# Side-chain replacements in a minibinder against a Rhodococcus DUF7352 protein

The target is a DUF7352 domain-containing protein from Rhodococcus, possibly a single domain of it. Its binding site combines strands and loops, with hydrophobic side chains among charged ones. The binder has 82 residues in three helices. All structures and binding outcomes here are computed, and none is measured.

Target sequence: MTIRTRVHRTEIPITDETVQTLRGYRRAIAVAPSRRAPTECLEVWYECADIDEDMTVRFHVHGTGHPFTHDRINAPHVGTVFTHDSQLVWHVYAEYPVSEALQ

Starting binder: MSVEEFQKIVDETYEETLKAVKENPSAEENIELLKEVRKEMKKLAEKYMAHLHGEDQQIVLDLFVLLYMELDDVIEEIKAAA

Here is the predicted structure of the unmutated complex.
């Protein structure tokens, strides 16, 4: 059987942390202002495998110059997006899935 | 904790699981075993990812995904033969 990877999309609010349950999640690859609500939400694209297993992913959204509340070593940078006519800048990170017992 | 250690556990777990499936004639029990192995190995992968950094975390996740797909193949083979 050939291993297949697809790109899916999810939407997160512009807030410090958002937890998502994403089927087959492997990694986040892109982020942009939401086409539906470009001042309130971001769209995130992620690669996923064709498996019936949910992964818990924590997204972090940081304004430039704000202190981090998480360990950057465990949360790869996904992208930097501009909202409000480029007046606001957000840096987005996606934390690798971890068990709730370790959170 | 290391990627090499996790890889070894994955390899050993797969071989031991296939041996158990081969020795048990019950399709239902074998499918339950395979699903339980997927569940336990997810917990282990998440534990390793919590203690590893950077690319090593991604490698552990991908090793788990590959194991999951291999176990799914075995489940489907058992169902097709039943």
């Amino acid at each position: 059987m050939t291993i297949r990877t697809r790109v899916h999309r999810t939407e997160i609010p512009i807030t410090d942390e958002t937890v998502q349950t994403l089927r087959g999640y492997r990694r986040a690859i892109a982020v942009a202002p939401s086409r539906r609500a470009p001042t309130e939400c971001l769209e995130v694209w992620y690669e996923c495998a064709d498996i019936d297993e949910d992964m818990t992913v924590r997204f972090h959204v940081h304004g430039t110059g704000h202190p981090f509340t998480h360990d950057r070593i465990n949360a790869p940078h996904v992208g930097t997006v501009f909202t409000h006519d480029s007046q606001l800048v957000w840096h987005v990170y996606a934390e690798y899935p971890v068990s709730e017992a370790l959170q | 904790m290391s990627v090499e250690e996790f890889q070894k556990i994955v390899d050993e777990t797969y071989e031991e699981t296939l041996k158990a499936v081969k020795e048990n004639p019950s399709a239902e029990e074998n499918i339950e075993l395979l699903k339980e192995v997927r569940k336990e190995m997810k917990k282990l992968a998440e534990k390793y990812m919590a203690h590893l950094h950077g690319e090593d975390q991604q490698i552990v996740l991908d090793l788990f995904v590959l194991l999951y797909m291999e176990l799914d193949d075995v489940i489907e083979e058992i169902k097709a033969a039943a």

Each candidate is built on the running best, initially the starting binder, and compared with it.

## K8R + R38S + Y68Q

Binder Lys8 and Arg38 have no steady target contact. Binder Tyr68 rests on target Ile51 and Glu53, hydrogen bonding to Glu53 and the Asp52 backbone. Predicted binding falls sharply, and the candidate cannot be placed reliably. Losing the tyrosine is a plausible cause, although its effect is not isolated.

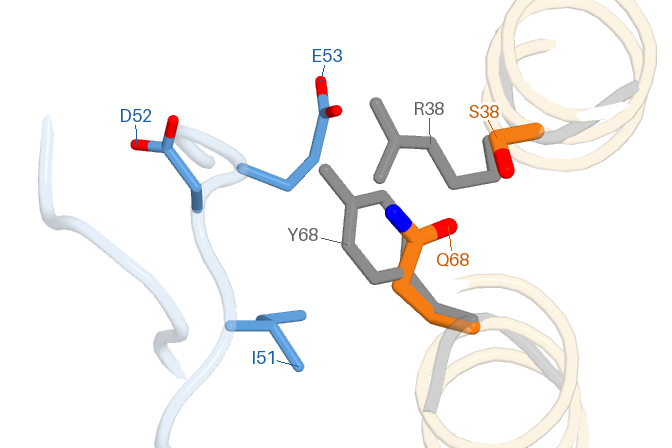
Y68Q and R38S are overlaid on the earlier pose near target Ile51, Asp52 and Glu53, with old side chains gray, new ones orange and target residues blue. Only one of the repeated predictions is pictured each time, with dashes for its possible hydrogen bonds; only those that persist from model to model count as bonds in the text.

## L61K

Binder Leu61 lies against target Arg26 and Tyr96. The candidate is predicted to be far worse than the running best, with no dependable binding pose. Lysine probably brings an unwelcome positive charge into a hydrophobic contact beside the target arginine.

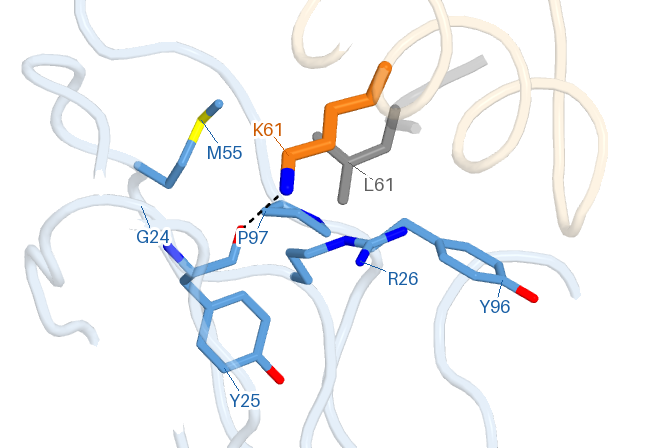
L61K is shown with target Arg26, Met55, Tyr96 and Pro97.

## M69F

Binder Met69 contacts target Ile3. This candidate probably binds much more loosely. Phenylalanine keeps that contact and reaches target Asp50 and Ile51, but binder Gln57 and Gln58 no longer lie against target Tyr96. The rigid ring may shift helix 3 at the expense of its other end.

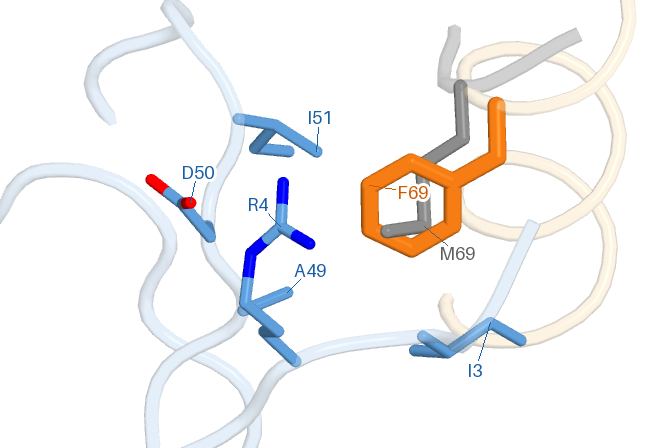
M69F is shown with target Ile3, Asp50 and Ile51.

## M49F

Binder Met49 sits against target Tyr96 and Pro97. Predicted binding strength is lower than for the running best. Phenylalanine retains only the Pro97 contact, suggesting that flexible methionine fits this loop better.

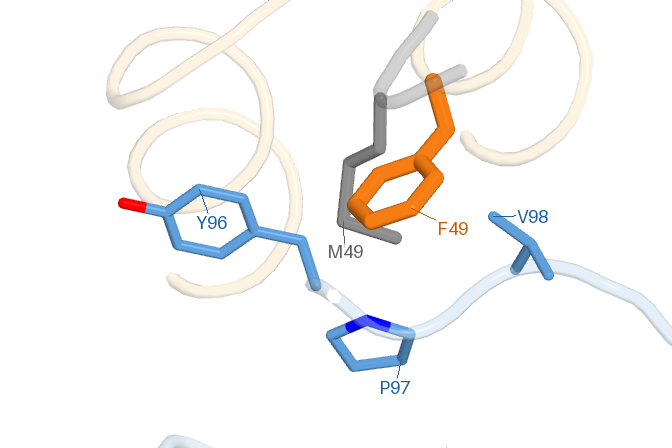
M49F is shown with target Tyr96, Pro97 and Val98.

## F64Y

Binder Phe64 touches target Glu53 and Met55. The prediction here is weaker binding. Tyrosine keeps only Met55, and binder Tyr68 loses its hydrogen bond to target Glu53. The added hydroxyl may displace that glutamate.

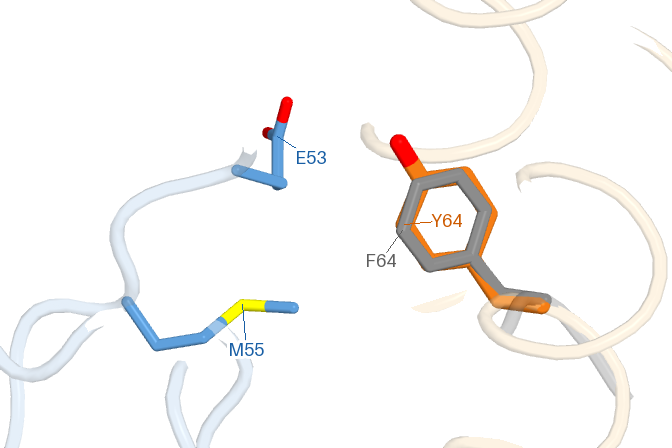
F64Y is shown with target Glu53 and Met55.

## K42A

Binder Lys42 lies along target Glu53, forms a salt bridge with it and hydrogen bonds to the target Asp54 backbone. Modelled binding drops steeply, and no reliable pose emerges. Alanine has neither the reach nor the charge for these interactions, which probably anchor helix 2.

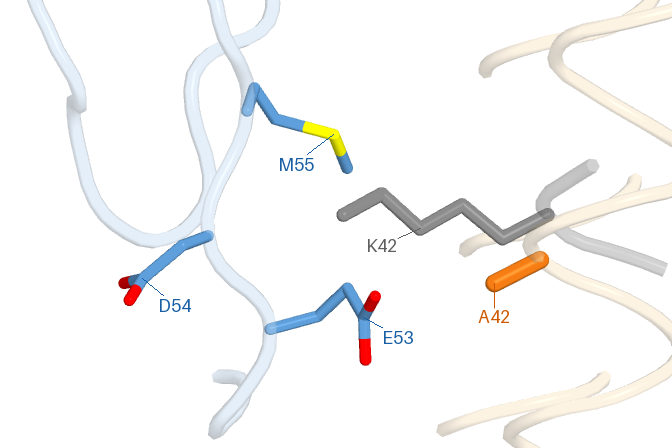
K42A is shown with target Glu53, Asp54 and Met55.

## P25G

Binder Pro25 occupies a loop with no steady target contact. The candidate is predicted to be about equivalent to the running best. Glycine also stays clear of the target, consistent with a position that contributes little. The replacement is not retained.

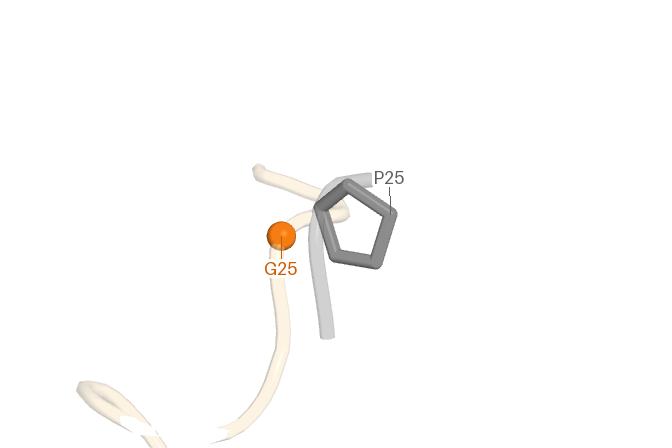
P25G is shown with no target residue close enough to draw.

## Y68R

Binder Tyr68 covers target Ile51 and hydrogen bonds to the adjoining acidic loop residues. Binding is expected to be much looser, and the candidate's placement is uncertain. A positive charge might seem suited to target Asp52 and Glu53, but this result and the earlier glutamine candidate suggest that the aromatic ring and its hydroxyl matter more.

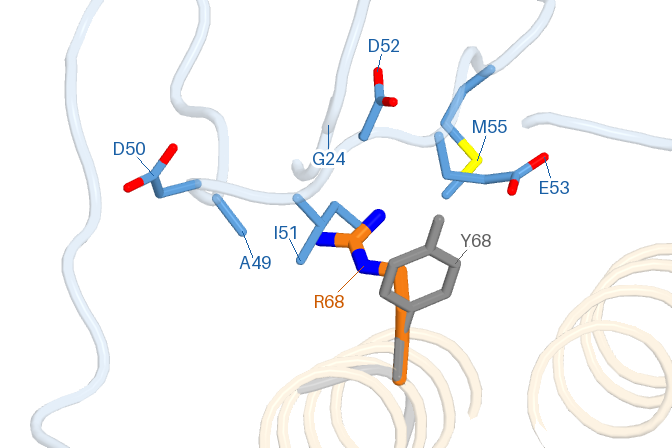
Y68R is overlaid on the earlier pose near target Ile51, Asp52 and Glu53.

## V3A

Binder Val3, in helix 1, makes no steady target contact. Predicted binding strength is roughly level with the running best. Alanine makes no steady contact either, and a new contact between binder Met69 and target Ile51 brings no evident benefit. The starting binder remains the running best.

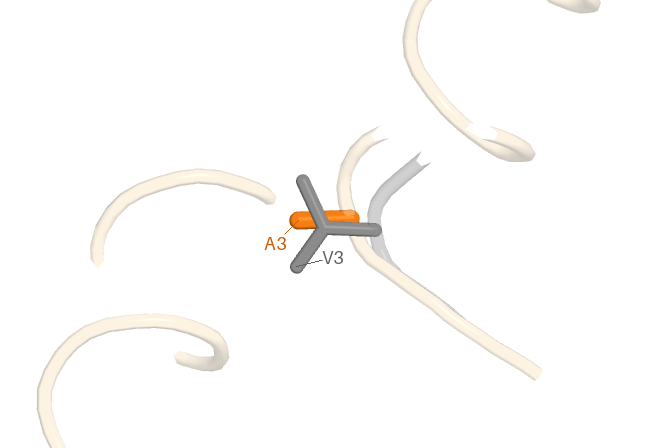
V3A is shown with no target residue in range.

## E46R + M49L + Y68V

Binder Glu46 touches target Val98 and Ser99 and hydrogen bonds to the latter's backbone. Binder Met49 meets target Tyr96 and Pro97, while binder Tyr68 spans target Ile51 to Glu53. The computed result is weaker binding.

In the binder, Arg46 gains a salt bridge to target Glu100, and Arg38 gains one to target Glu53. However, binder Leu49 only grazes target Pro97, and binder Val68 keeps target Ile51 without the tyrosine's hydrogen bonds. These losses may outweigh the gains, though the replacements cannot be judged separately.

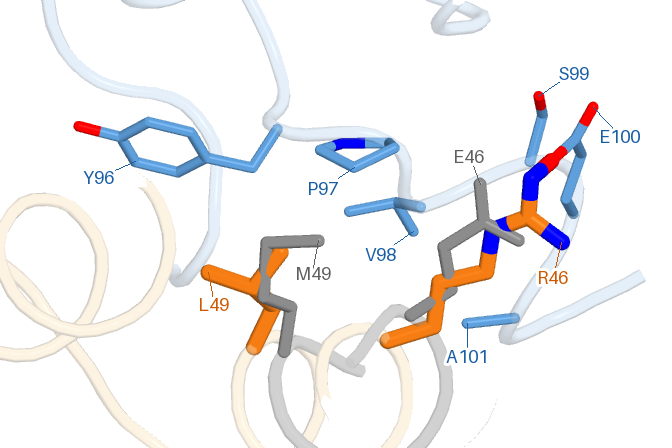
E46R and M49L are shown with target Tyr96, Pro97, Val98, Ser99 and Glu100.

## D72Q

Binder Asp72, in helix 3, has no steady target contact. Predicted binding improves, and this candidate becomes the running best.

Glutamine has no steady contact either, while binder Glu46 moves from target Val98 and Ser99 to Tyr96 and Pro97. The local contacts do not explain the gain. Removing a negative charge may ease repulsion from the target's acidic loop around Asp50 and Asp52.

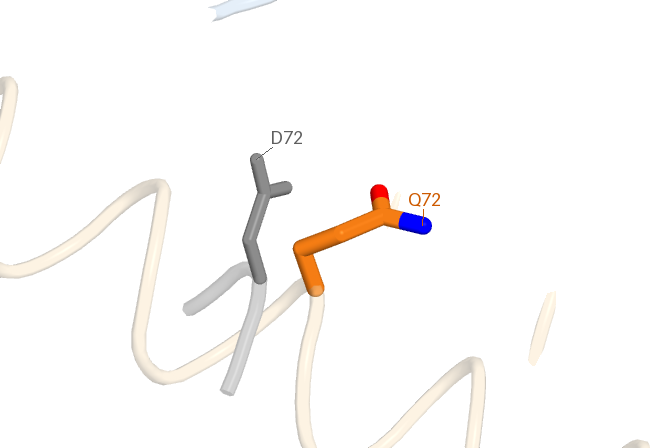
D72Q is shown with no target residue near enough to appear.

## E46R + V65L + M69Q

Binder Glu46 now touches target Tyr96 and Pro97, hydrogen bonding to Tyr96. Binder Val65 contacts target Ile3, Ala49 and Ile51, and binder Met69 contacts target Met1, Ile3 and Ile51. The candidate is predicted to be better, and all three replacements carry forward.

Binder Arg46 rests against target Val98 and forms a salt bridge with Glu100. Binder Leu65 meets target Arg26 and Ala49. Binder Gln69 keeps target Ile3 and hydrogen bonds to the backbone of Thr2 and Arg4, so a slim polar side chain may suit this spot better than the phenylalanine tried earlier. This comparison alone cannot apportion the credit.

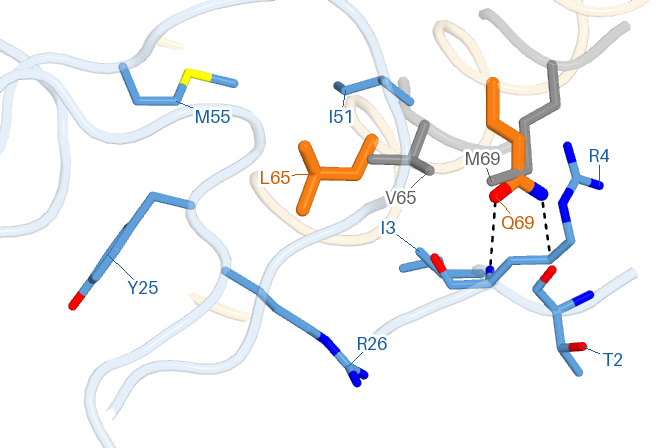
M69Q and V65L are shown with target Thr2, Ile3, Arg4, Arg26 and Ile51.

## Q57R + L65V + L71F

Binder Gln57 hydrogen bonds to target Asn74 and touches Tyr96. Binder Leu65 contacts target Arg26 and Ala49, while binder Leu71 has no steady contact. This candidate probably binds far more loosely than the running best.

Binder Arg57 lies against target Asn74 and Tyr96 without the hydrogen bond, binder Val65 switches to target Ile3 and Ile51, and binder Phe71 stays off the interface. Binder Lys42 also loses its bond to the target Asp54 backbone. The changes may together unsettle the pose, with no single cause established.

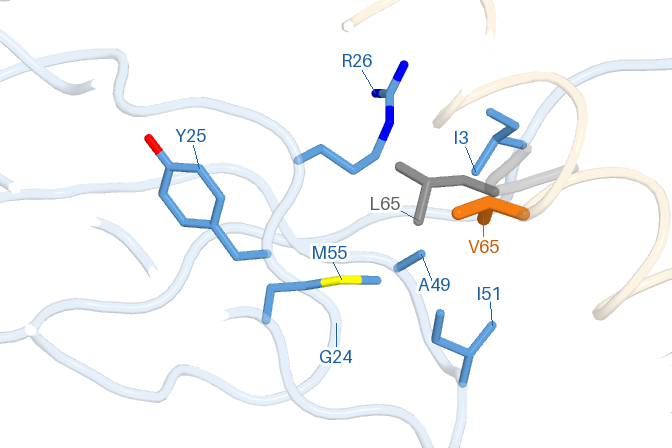
L65V is shown with target Ile3, Arg26, Ala49 and Ile51.

## R38T

Binder Arg38 only brushes target Asp52. Modelled binding strength is lower than for the running best. Threonine makes no steady contact, and binder Lys42 and Gln72 lose hydrogen bonds to the backbone of target Asp54 and Asp50, respectively. Arginine may help attract the acidic loop despite its slight direct contact, which also fits the earlier candidate containing R38S.

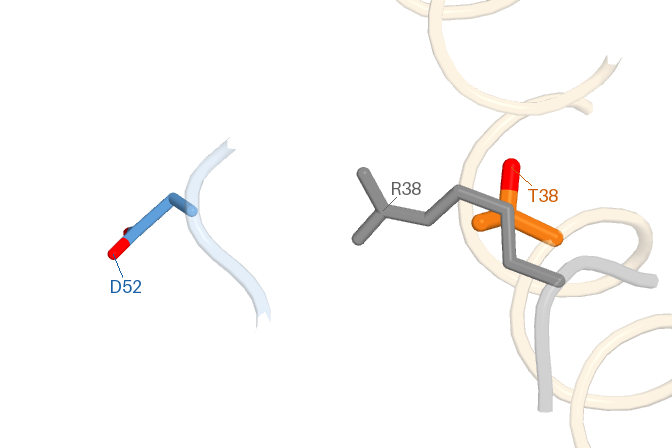
R38T is shown with target Asp52.

## Q57P

Binder Gln57, near the start of helix 3, hydrogen bonds to target Asn74 and touches Tyr96. The prediction is stronger binding, and this candidate becomes the running best.

Proline keeps the Tyr96 contact but gives up the Asn74 bond, and binder Gln58 loses its hydrogen bond to target Tyr96. The contacts therefore do not account for the gain. Proline is often tolerated in a helix's first turn and may stiffen the backbone here, which neither glutamine nor arginine would do as strongly.

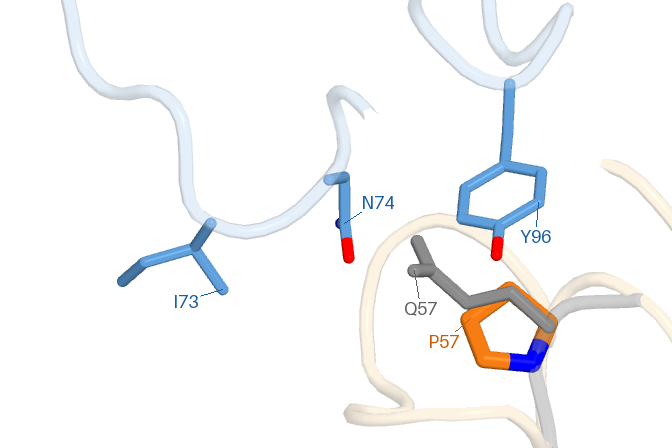
Q57P is shown with target Ile73, Asn74 and Tyr96.

## L65V

Binder Leu65 lies against target Arg26 and Ala49. Predicted binding goes down, so leucine stays. Valine touches only target Ile3, and binder Met49 loses target Pro97. This isolated reversal suggests that leucine's longer reach is useful, in agreement with both earlier combinations that changed this position.

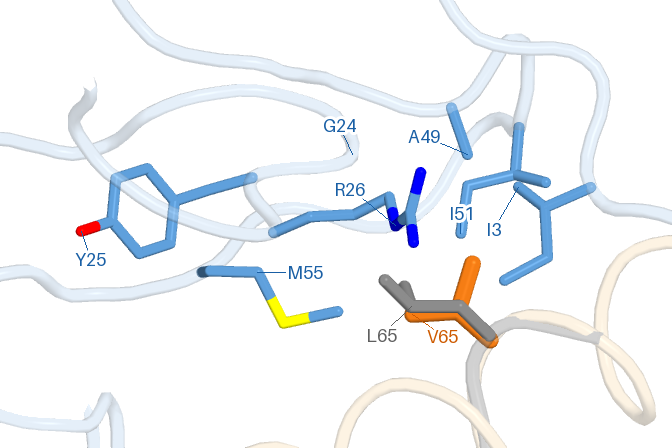
L65V is shown with target Ile3, Arg26, Ala49 and Ile51.

## The resulting design

The best design overall carries E46R + Q57P + V65L + M69Q + D72Q. It is predicted to bind far better than the starting binder, with a confidently modelled interface.

Final binder: MSVEEFQKIVDETYEETLKAVKENPSAEENIELLKEVRKEMKKLARKYMAHLHGEDPQIVLDLFLLLYQELQDVIEEIKAAA

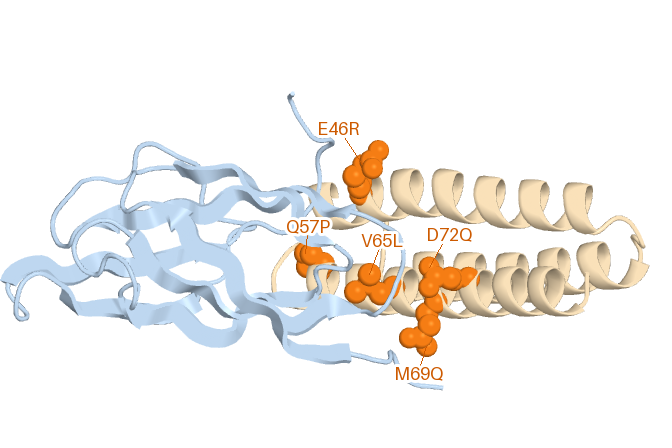
The final complex is shown with the target pale blue, the binder pale orange and side chains that differ from the start as orange spheres.

## What the predictions favor

The predictions favor a hydrophobic face on binder helix 3, with Leu61 against target Arg26 and Pro97, Phe64 against target Met55, and Leu65 against target Arg26 and Ala49. Binder Tyr68 supplies an aromatic ring and a hydrogen bond at target Ile51 to Glu53. Toward the target's Tyr96 to Val98 loop, flexible Met49 and rigid Pro57 are the preferred binder residues.

Near the target's acidic loop, the models favor positive Lys42 and Arg38 in the binder, and neutral Gln72, which ultimately hydrogen bonds to the backbone of target Asp50 and Asp52. Binder Arg46 pairs with target Glu100, and binder Gln69 engages the target's N-terminal backbone, though both are supported only in combination. Binder Gln58 and Asp62 bond to target Arg26 but remain untested.

The predictions argue against a positive charge at binder position 61, phenylalanine at 49 or 69, a hydroxyl on Phe64, shorter side chains at 38, 42 or 65, and replacing Tyr68. The replacements tried at binder positions 3 and 25, away from the interface, make little predicted difference.